# Designing a nanobody against toxin HigB-2

The target was toxin HigB-2 from Omnitrophica bacterium RIFCSPHIGHO2_02_FULL_51_18.

Target sequence: MQFIETTVFTKLICELLSEKEYWGLQTALAGNPKAGDLIPGGRGLRKIRWRSGKKGKGKSGGIRVIYYCFSTERLYMIYAYEKSKQGDLTKHQLKVLSAYVVKGVL

Starting nanobody, numbered sequentially along the chain: QVQLVESGGGLVQPGGSLRLSCAASRSISDMLSVGWYRQAPGKERESVASHLFGGITIYADSVKGRFTISRDNAKNTVYLQMNSLKPEDTAVYYCTTEEAGVRGPSWGQGTQVTVSS

Modelled complex:
């Protein structure tokens, strides 16, 4: 299983999850690459929730990870954010992130 | 390709301040990241400050509390305010952007910052 990260994702995930927590996420996705929900209008982007204890996150201290399942052996890790900062991506944010998929640059 | 032009570098005494600017040839509002890297002689290029998609800023530990990244989307310009400068901050500073759908980051030509002891 390959996990290909955008530069933005790499910076964000280091801030949001411990190495152990991120390894747990990777293990879960390796077992079920389609575990995340398809995002309406996301052109194949998926959203999965993950819990973070790294920075003393509160009760809803989960994060959301945005990824694209290219195949059962290759996932593109695109973006991550704290639920406390926003619940859903805006239409504009989704359009920007989906460019990774639509333009085929991944 | 976006063109990036840095300005505002120069020679400054320790404890001084500089403000770097980076003019982009087109809109930066939809970029996944805008940021600043630096490279000192004989060292690898390192991230200094990033303004990420969604409004998150990230700083190298060595500059936290002293440097501030900001952007003006209307002017397609990224700024780095550098305060309390130290000789260790001497480097060429590069503006960089990342766009979804474009392979790899774009880089400016760099601007020299020299903090004299």
């Amino acid at each position: 299983m390959q996990f290909i990260e955008t530069t933005v994702f790499t910076k964000l995930i280091c801030e949001l999850l411990s190495e152990k927590e991120y390894w747990g996420l990777q293990t879960a996705l390796a077992g079920n690459p389609k575990a995340g929900d398809l995002i309406p209008g996301g052109r194949g982007l998926r959203k999965i929730r993950w819990r973070s204890g790294k920075k003393g996150k509160g009760k809803s201290g989960g994060i959301r990870v945005i990824y694209y399942c290219f195949s059962t052996e290759r996932l593109y890790m695109i973006y991550a954010y704290e639920k406390s900062k926003q619940g859903d991506l805006t239409k504009h944010q989704l359009k920007v992130l989906s460019a990774y998929v639509v333009k085929g640059v991944l | 390709q976006v063109q990036l032009v840095e300005s505002g570098g120069g020679l400054v005494q320790p404890g001084g301040s500089l403000r770097l600017s980076c003019a982009a040839s087109r809109s930066i509002s939809d970029m996944l990241s805008v940021g600043w890297y630096r490279q000192a002689p004989g060292k690898e290029r390192e991230s200094v400050a990033s303004h990420l998609f969604g409004g998150i800023t990230i700083y190298a530990d060595s500059v936290k509390g002293r440097f501030t990244i900001s952007r003006d989307n209307a002017k397609n310009t990224v700024y780095l305010q550098m305060n309390s400068l130290k000789p260790e901050d001497t480097a060429v500073y590069y503006c960089t952007t990342e766009e979804a759908g474009v392979r790899g980051p774009s880089w400016g030509q760099g601007t020299q910052v020299t903090v004299s002891s």

All structures described here were computed, and the binding outcomes were inferred from their interfaces rather than measured.

## Trial 1: Ala100Val

The Ala100Val variant was predicted to bind more weakly than the starting design. The binder's Ala100, in CDR3, had rested against the target's Ala99 and Tyr100, on a helix near its C-terminus. With valine, no reliable binding arrangement emerged, perhaps because a branched side chain crowded this helix.

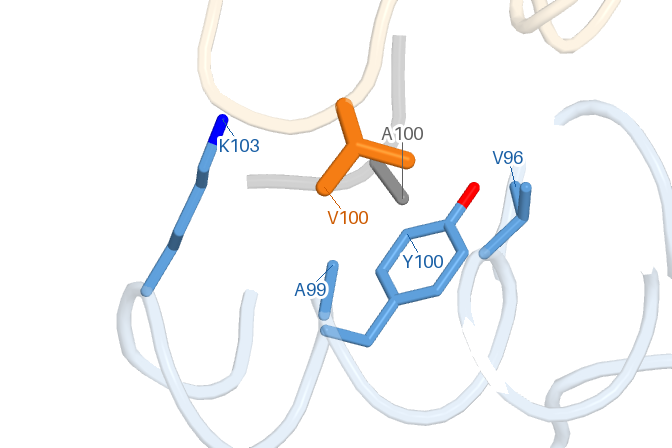
Ala100Val is shown beside target Val96, Ala99, Tyr100 and Lys103, with the old side chain gray, the new one orange and the target's residues blue. Throughout, dashed lines are the polar contacts of just the one model drawn; the text follows the consensus of the predictions, so the two can differ.

## Trial 2: Asp30Leu

Asp30Leu appeared to compromise predicted binding. In CDR1, Asp30 had formed a hydrogen bond with the target's His92 and lain against its Val96. Leucine cannot supply that bond, which may have mattered in the starting design, although the variant's position was too uncertain to tell.

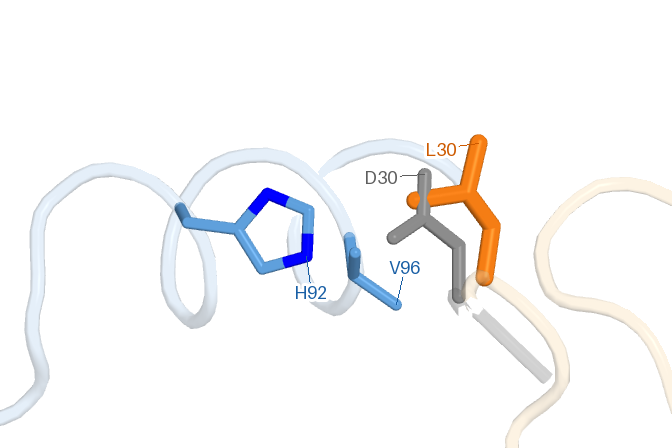
Asp30Leu is shown with target His92 and Val96.

## Trial 3: Phe53Ser and Ala100Phe

Together, Phe53Ser and Ala100Phe lowered the predicted affinity. Phe53, in CDR2, had nestled among the target's Tyr79, Gln93, Val96 and Leu97, with a backbone hydrogen bond to Tyr79. Serine removed most of that nonpolar bulk, while phenylalanine put a ring where the binder's Ala100 had met the target helix. Either could explain why no dependable complex was obtained.

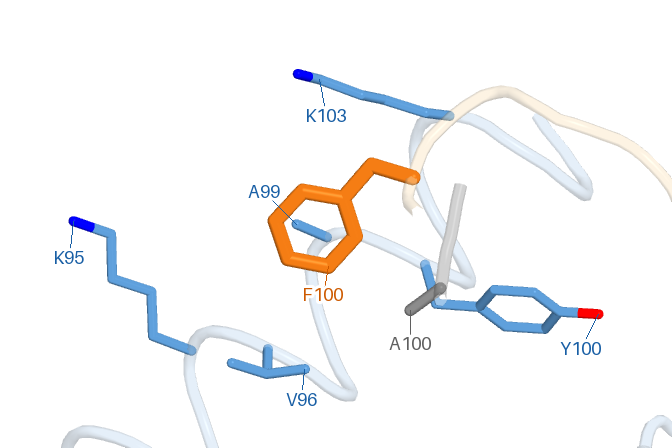
Ala100Phe is shown with target Lys95, Val96, Ala99, Tyr100 and Lys103.

## Trial 4: Glu98Gln and Val102Ser

With Glu98Gln and Val102Ser in CDR3, the binder was expected to bind worse. Glu98 had touched and hydrogen-bonded to the target's Thr7, whereas Val102 only grazed the target's Val105. The variant had no well-defined placement. A neutral amide may have served Thr7 less well than a carboxylate, but the two mutations were not separated.

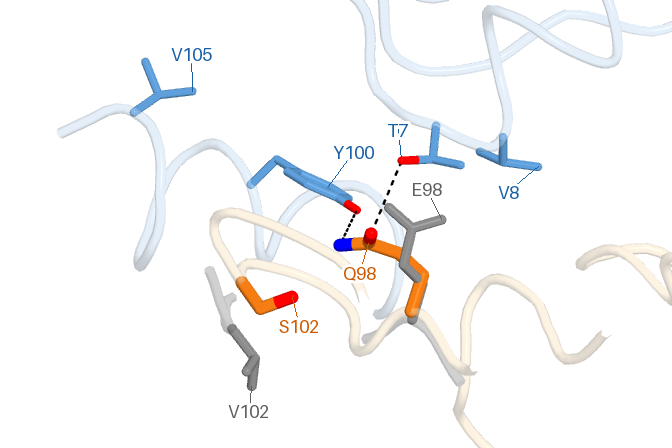
Glu98Gln and Val102Ser are shown with target Thr7, Val8, Tyr100 and Val105.

## Trial 5: Val102Ile

In the Val102Ile variant, predicted binding was about as strong as in the starting design. Isoleucine, like valine, only brushed the target's Val105, so the extra carbon apparently found little to bury at this edge of the interface. The mutation was not retained.

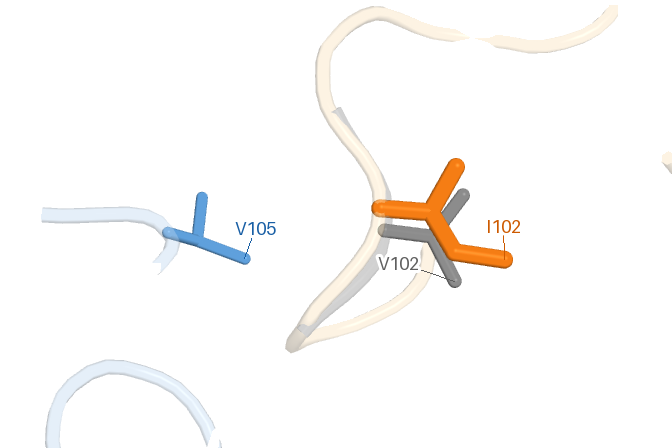
Val102Ile is shown with target Val105.

## Trial 6: Ile58Ser and Gly101Phe

The combination of Ile58Ser and Gly101Phe appeared to weaken modelled binding. Ile58, in CDR2, had lain across the target's Lys11 and Glu15, whose carbon stems can support nonpolar packing. Gly101, in CDR3, had skimmed the target's Ala99, Tyr100, Lys103 and Val105. The variant could not be placed reliably, which could reflect lost packing at the first site or crowding at the second.

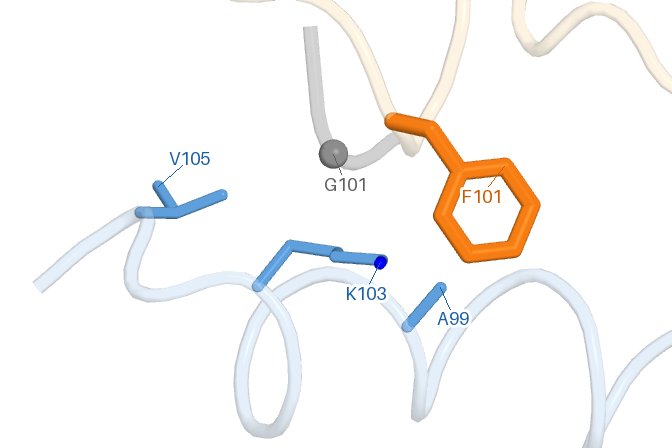
Gly101Phe is shown with target Ala99, Lys103 and Val105.

## Trial 7: Asp30Ser

Asp30Ser reduced the computed affinity. Serine can form hydrogen bonds, but it is shorter than aspartate and uncharged, and may not have reproduced the contacts with the target's His92 and Val96. The complex was too uncertain to confirm this.

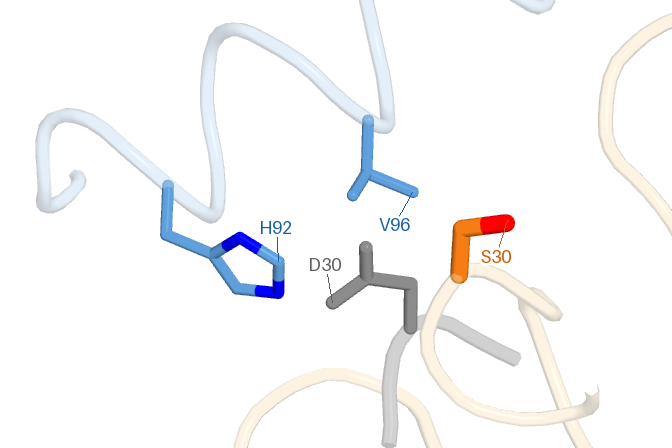
Asp30Ser is shown with target His92 and Val96.

## Trial 8: Asp30Gly

When Asp30Gly was made, the binder was predicted to bind less well. Glycine left no side chain to meet the target's His92 or Val96 and may also have loosened CDR1. No trustworthy binding geometry was found.

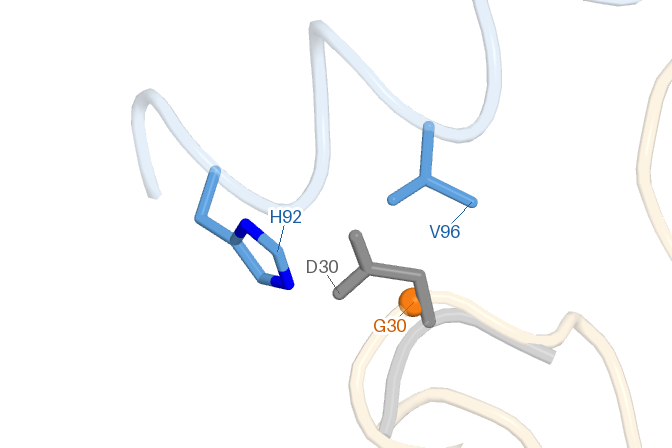
Asp30Gly is shown with target His92 and Val96.

## Trial 9: Asp30Gln

For the Asp30Gln variant, the modelled association was weaker than for the starting design, which remained the best design so far. Glutamine offered a longer, neutral partner for the target's His92, yet its complex was also poorly defined. In this background, polarity alone did not seem enough to replace aspartate.

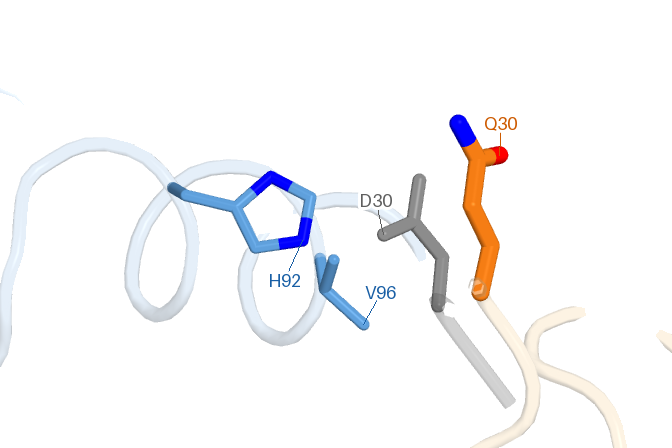
Asp30Gln is shown with target His92 and Val96.

## Trial 10: Ser33Arg

Ser33Arg appeared to impair predicted binding. Ser33, in CDR1, had made only glancing contact with the target's Val8. A long, positive side chain may have been hard to accommodate there, near the target's Lys11, but no credible complex was available to show it.

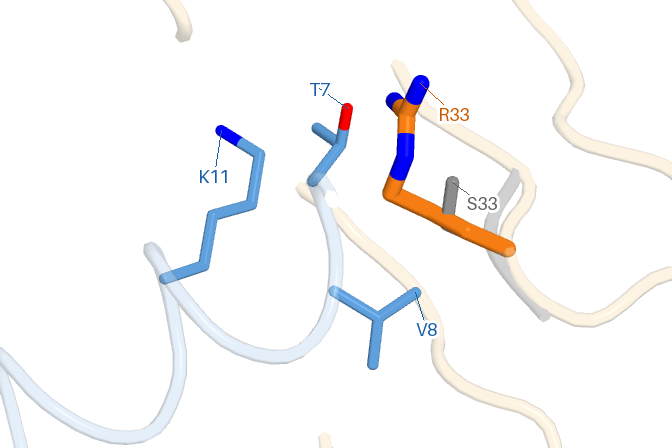
Ser33Arg is shown with target Thr7, Val8 and Lys11.

## Trial 11: Leu32Ala

Leu32Ala raised the predicted affinity greatly, and the variant became the best design so far. Leu32, in CDR1, had pressed against the target's Tyr100. Alanine touched Tyr100 and Val8 of the target only lightly, while the binder's Asp30 gained packing against the target's His92. These modest contact changes hardly explained so large a gain. Possibly leucine had been too bulky for the loop to settle.

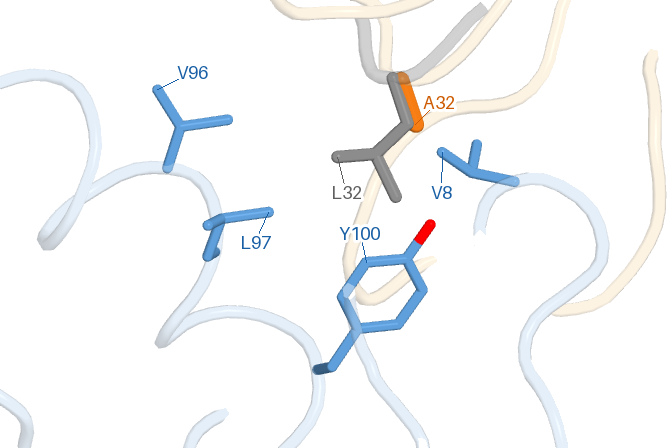
Leu32Ala is shown with target Val8, Val96, Leu97 and Tyr100.

## Trial 12: Ser50Ala

With Ser50Ala added to the Ala32 design, binding was expected to be far worse. Ser50, in CDR2, had hydrogen-bonded to the target's Lys11, and without it the binder had no reliable placement. Since alanine differs from serine only by the hydroxyl, this bond was probably an important anchor.

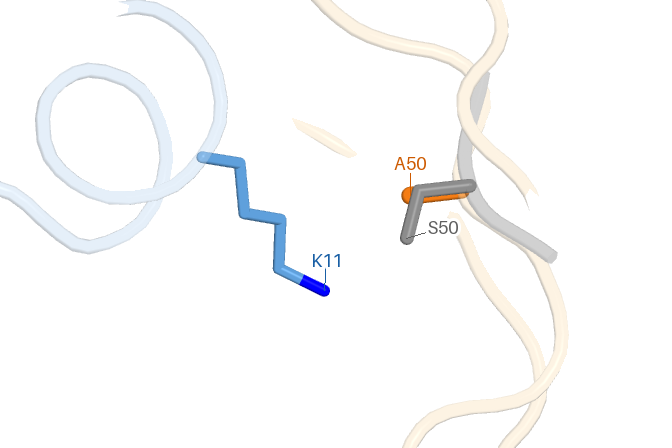
Ser50Ala is shown with target Lys11.

## Trial 13: Asp30Ser and Glu98Tyr

In the variant carrying Asp30Ser and Glu98Tyr, predicted binding was far weaker than in the best design so far. The mutations replaced both the aspartate bonded to the target's His92 and the glutamate bonded to its Thr7, and no convincing complex resulted. Asp30Ser had already been unfavorable alone in the starting design, so the loss could not be assigned to the bulky tyrosine.

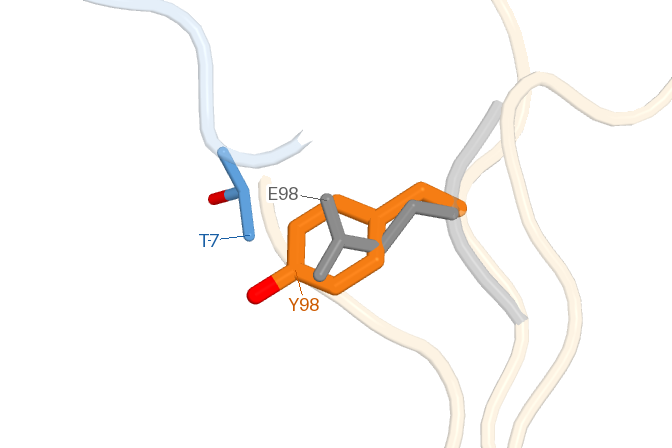
Glu98Tyr is shown with target Thr7, the variant being laid onto the earlier design's pose.

## Trial 14: Phe53Leu

Phe53Leu appeared to strengthen predicted binding and was carried forward alongside Leu32Ala. Leucine kept the backbone hydrogen bond to the target's Tyr79 and the packing against Tyr79, Gln93, Val96 and Leu97, so an aromatic ring seemed unnecessary.

The differences lay in CDR1. The backbone of Ser29 gained a hydrogen bond to the target's His92, and Ala32 settled against the target's Tyr100. Asp30 lost its packing on His92 but formed a salt bridge with the target's Lys95. The smaller hydrophobic residue may have let the binder seat more closely along this helix.

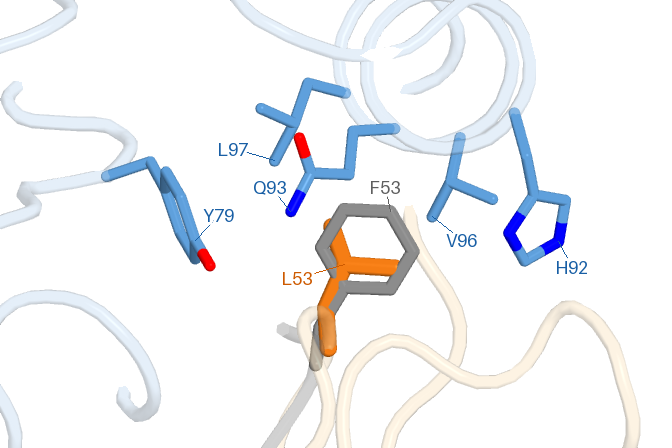
Phe53Leu is shown with target Tyr79, His92, Gln93, Val96 and Leu97.

## Trial 15: Asp30Glu and Val102Ala

Asp30Glu with Val102Ala lowered the modelled affinity. Glutamate preserved the charge but lost the hydrogen bond to the target's His92 and the salt bridge to its Lys95, merely grazing these residues and Val96. Ala102 made no persistent contact in place of valine's light touch on the target's Val105. The longer acid may have fitted poorly, though its effect was not isolated.

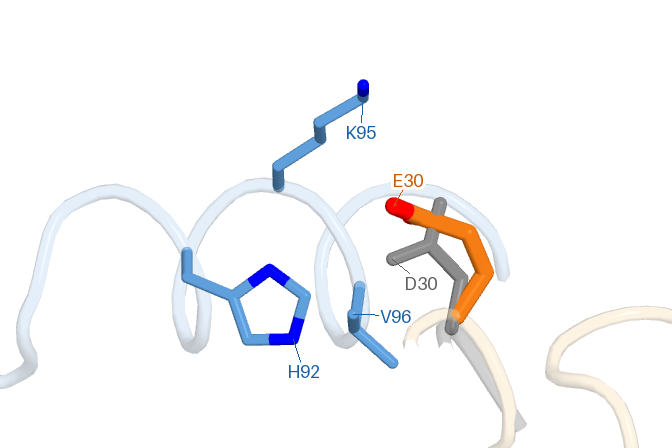
Asp30Glu is shown with target His92, Lys95 and Val96.

## Trial 16: Ser29Arg

With Ser29Arg in CDR1, the binder was predicted to bind about equally well, and serine was kept. Arginine preserved the backbone hydrogen bond to the target's His92 and added side-chain bonding and packing to it. It also brought a positive charge near the target's Lys95, and repulsion may have cancelled the benefit.

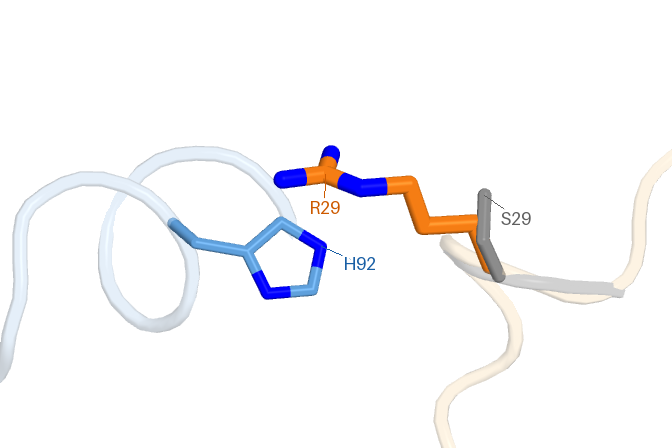
Ser29Arg is shown with target His92.

## Trial 17: Ile56Trp and Ile58Thr

In the variant with Ile56Trp and Ile58Thr, both in CDR2, computed binding was weaker than in the best design so far. Tryptophan kept isoleucine's contact with the target's Leu12 and also reached its Leu16 and Glu82. Threonine, however, gave up the packing on the target's Lys11 and Glu15, only brushing the latter, and the binder's Asp30 lost its salt bridge. The wider contact at position 56 apparently did not offset these losses.

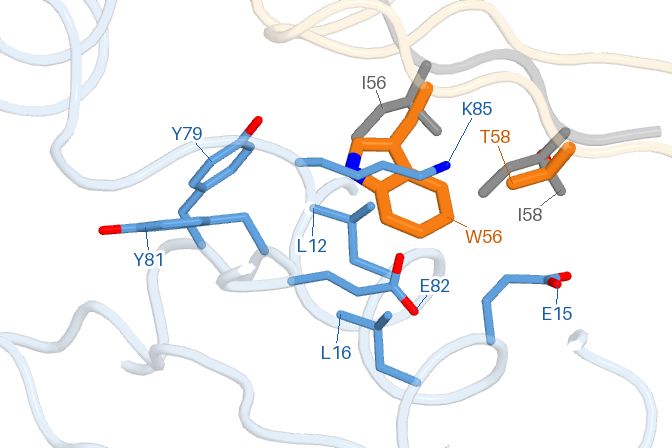
Ile56Trp and Ile58Thr are shown with target residues including Leu12, Glu15, Leu16 and Glu82.

## Trial 18: Asp30Ala and Pro105Leu

Asp30Ala and Pro105Leu together appeared to boost predicted binding, and both were carried forward. Ala30 gave up the bonds to the target's His92 and Lys95 and kept only a faint contact with its Val96. In CDR3, where Pro105 had made no lasting contact, leucine packed against the target's Thr7. The binder's Glu98 gained packing on the target's Thr6 and a hydrogen bond to the Thr7 backbone, while framework Tyr37 bonded to the target's Lys11.

A firmer hold on the target's N-terminal helix may have outweighed the losses in CDR1. Neither mutation was tested alone, but aspartate at position 30 was evidently dispensable in this setting.

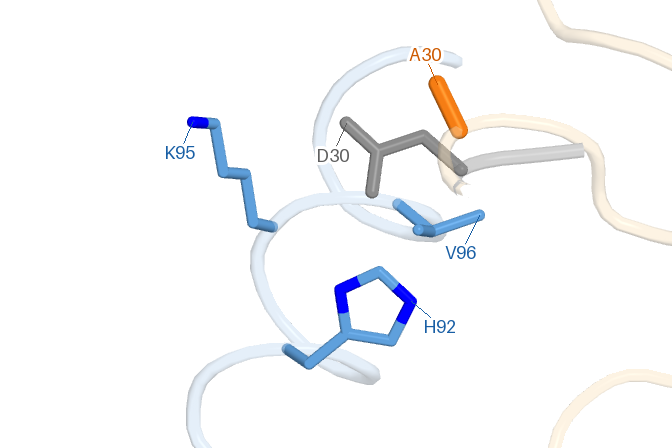
Asp30Ala is shown with target His92, Lys95 and Val96.

## Trial 19: Leu53Asp and Ile56Met

Leu53Asp with Ile56Met sharply reduced the predicted affinity, and neither was retained. The binder adopted a different orientation. Asp53 kept the backbone bond to the target's Tyr79 and formed a salt bridge with its Lys85, but lost leucine's packing. Met56 left the target's Leu12 for its Val8, Leu97 and Tyr100. A charge was probably ill suited to the largely nonpolar site around position 53, although methionine may have contributed to the shift.

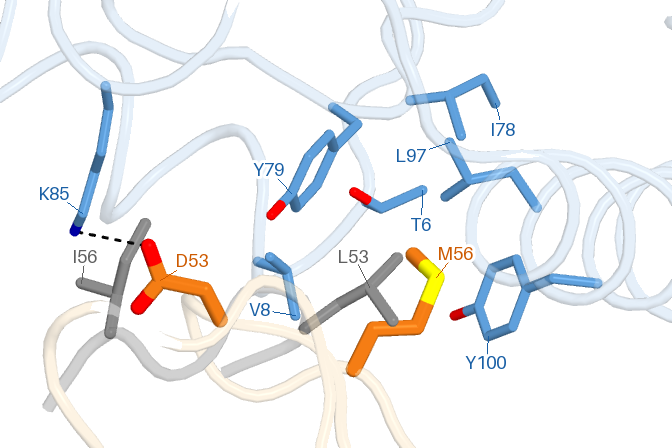
Leu53Asp and Ile56Met are shown with target residues including Val8, Tyr79, Lys85, Leu97 and Tyr100.

## The final design and what the target favored

The best design overall came from trial 18 and carried Asp30Ala, Leu32Ala, Phe53Leu and Pro105Leu. Its interface was modelled with confidence, and it was predicted to bind far better than the starting design.

Final sequence: QVQLVESGGGLVQPGGSLRLSCAASRSISAMASVGWYRQAPGKERESVASHLLGGITIYADSVKGRFTISRDNAKNTVYLQMNSLKPEDTAVYYCTTEEAGVRGLSWGQGTQVTVSS

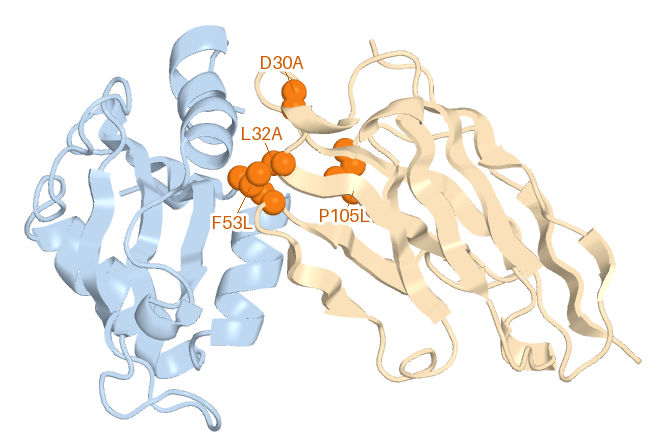
The whole final complex is shown with the target pale blue, the binder pale orange and the side chains that differ from the start as orange spheres.

Along the target's N-terminal helix, the predictions favored polar anchors flanked by nonpolar packing. The hydroxyl of binder Ser50, bonded to target Lys11, had the clearest support, and binder Tyr37 shared that partner. Glu98 bonded to the side chain of target Thr7 and the backbone of Thr7 and Val8, with the binder's Leu105 packed against Thr7. Binder Leu52, Ile56 and Ile58 covered the target's Val8, Lys11, Leu12 and Glu15. Variants replacing Glu98, Ile56 or Ile58 all fared worse, though always with a second mutation, and Leu52 was never varied.

Along the C-terminal helix, the predictions favored modest nonpolar side chains. Leucine at binder position 53 suited the site formed by the target's Tyr79, Gln93, Val96 and Leu97, while alanines at positions 32 and 100 suited the surface around the target's Tyr100. At the margins, the backbone of binder Ser29 held the target's His92, and binder Arg103 rested on the target's Leu106. Position 30 depended on context, with alanine accepted in the final combination despite losses from other replacements.

The predictions argued against added bulk at binder positions 32 and 100, arginine at position 33 and loss of the Ser50 hydroxyl. Less directly, they disfavored small polar or charged residues at position 53 and smaller polar ones at position 58. New contacts brought no predicted gain when they came with repulsion or with lost packing elsewhere.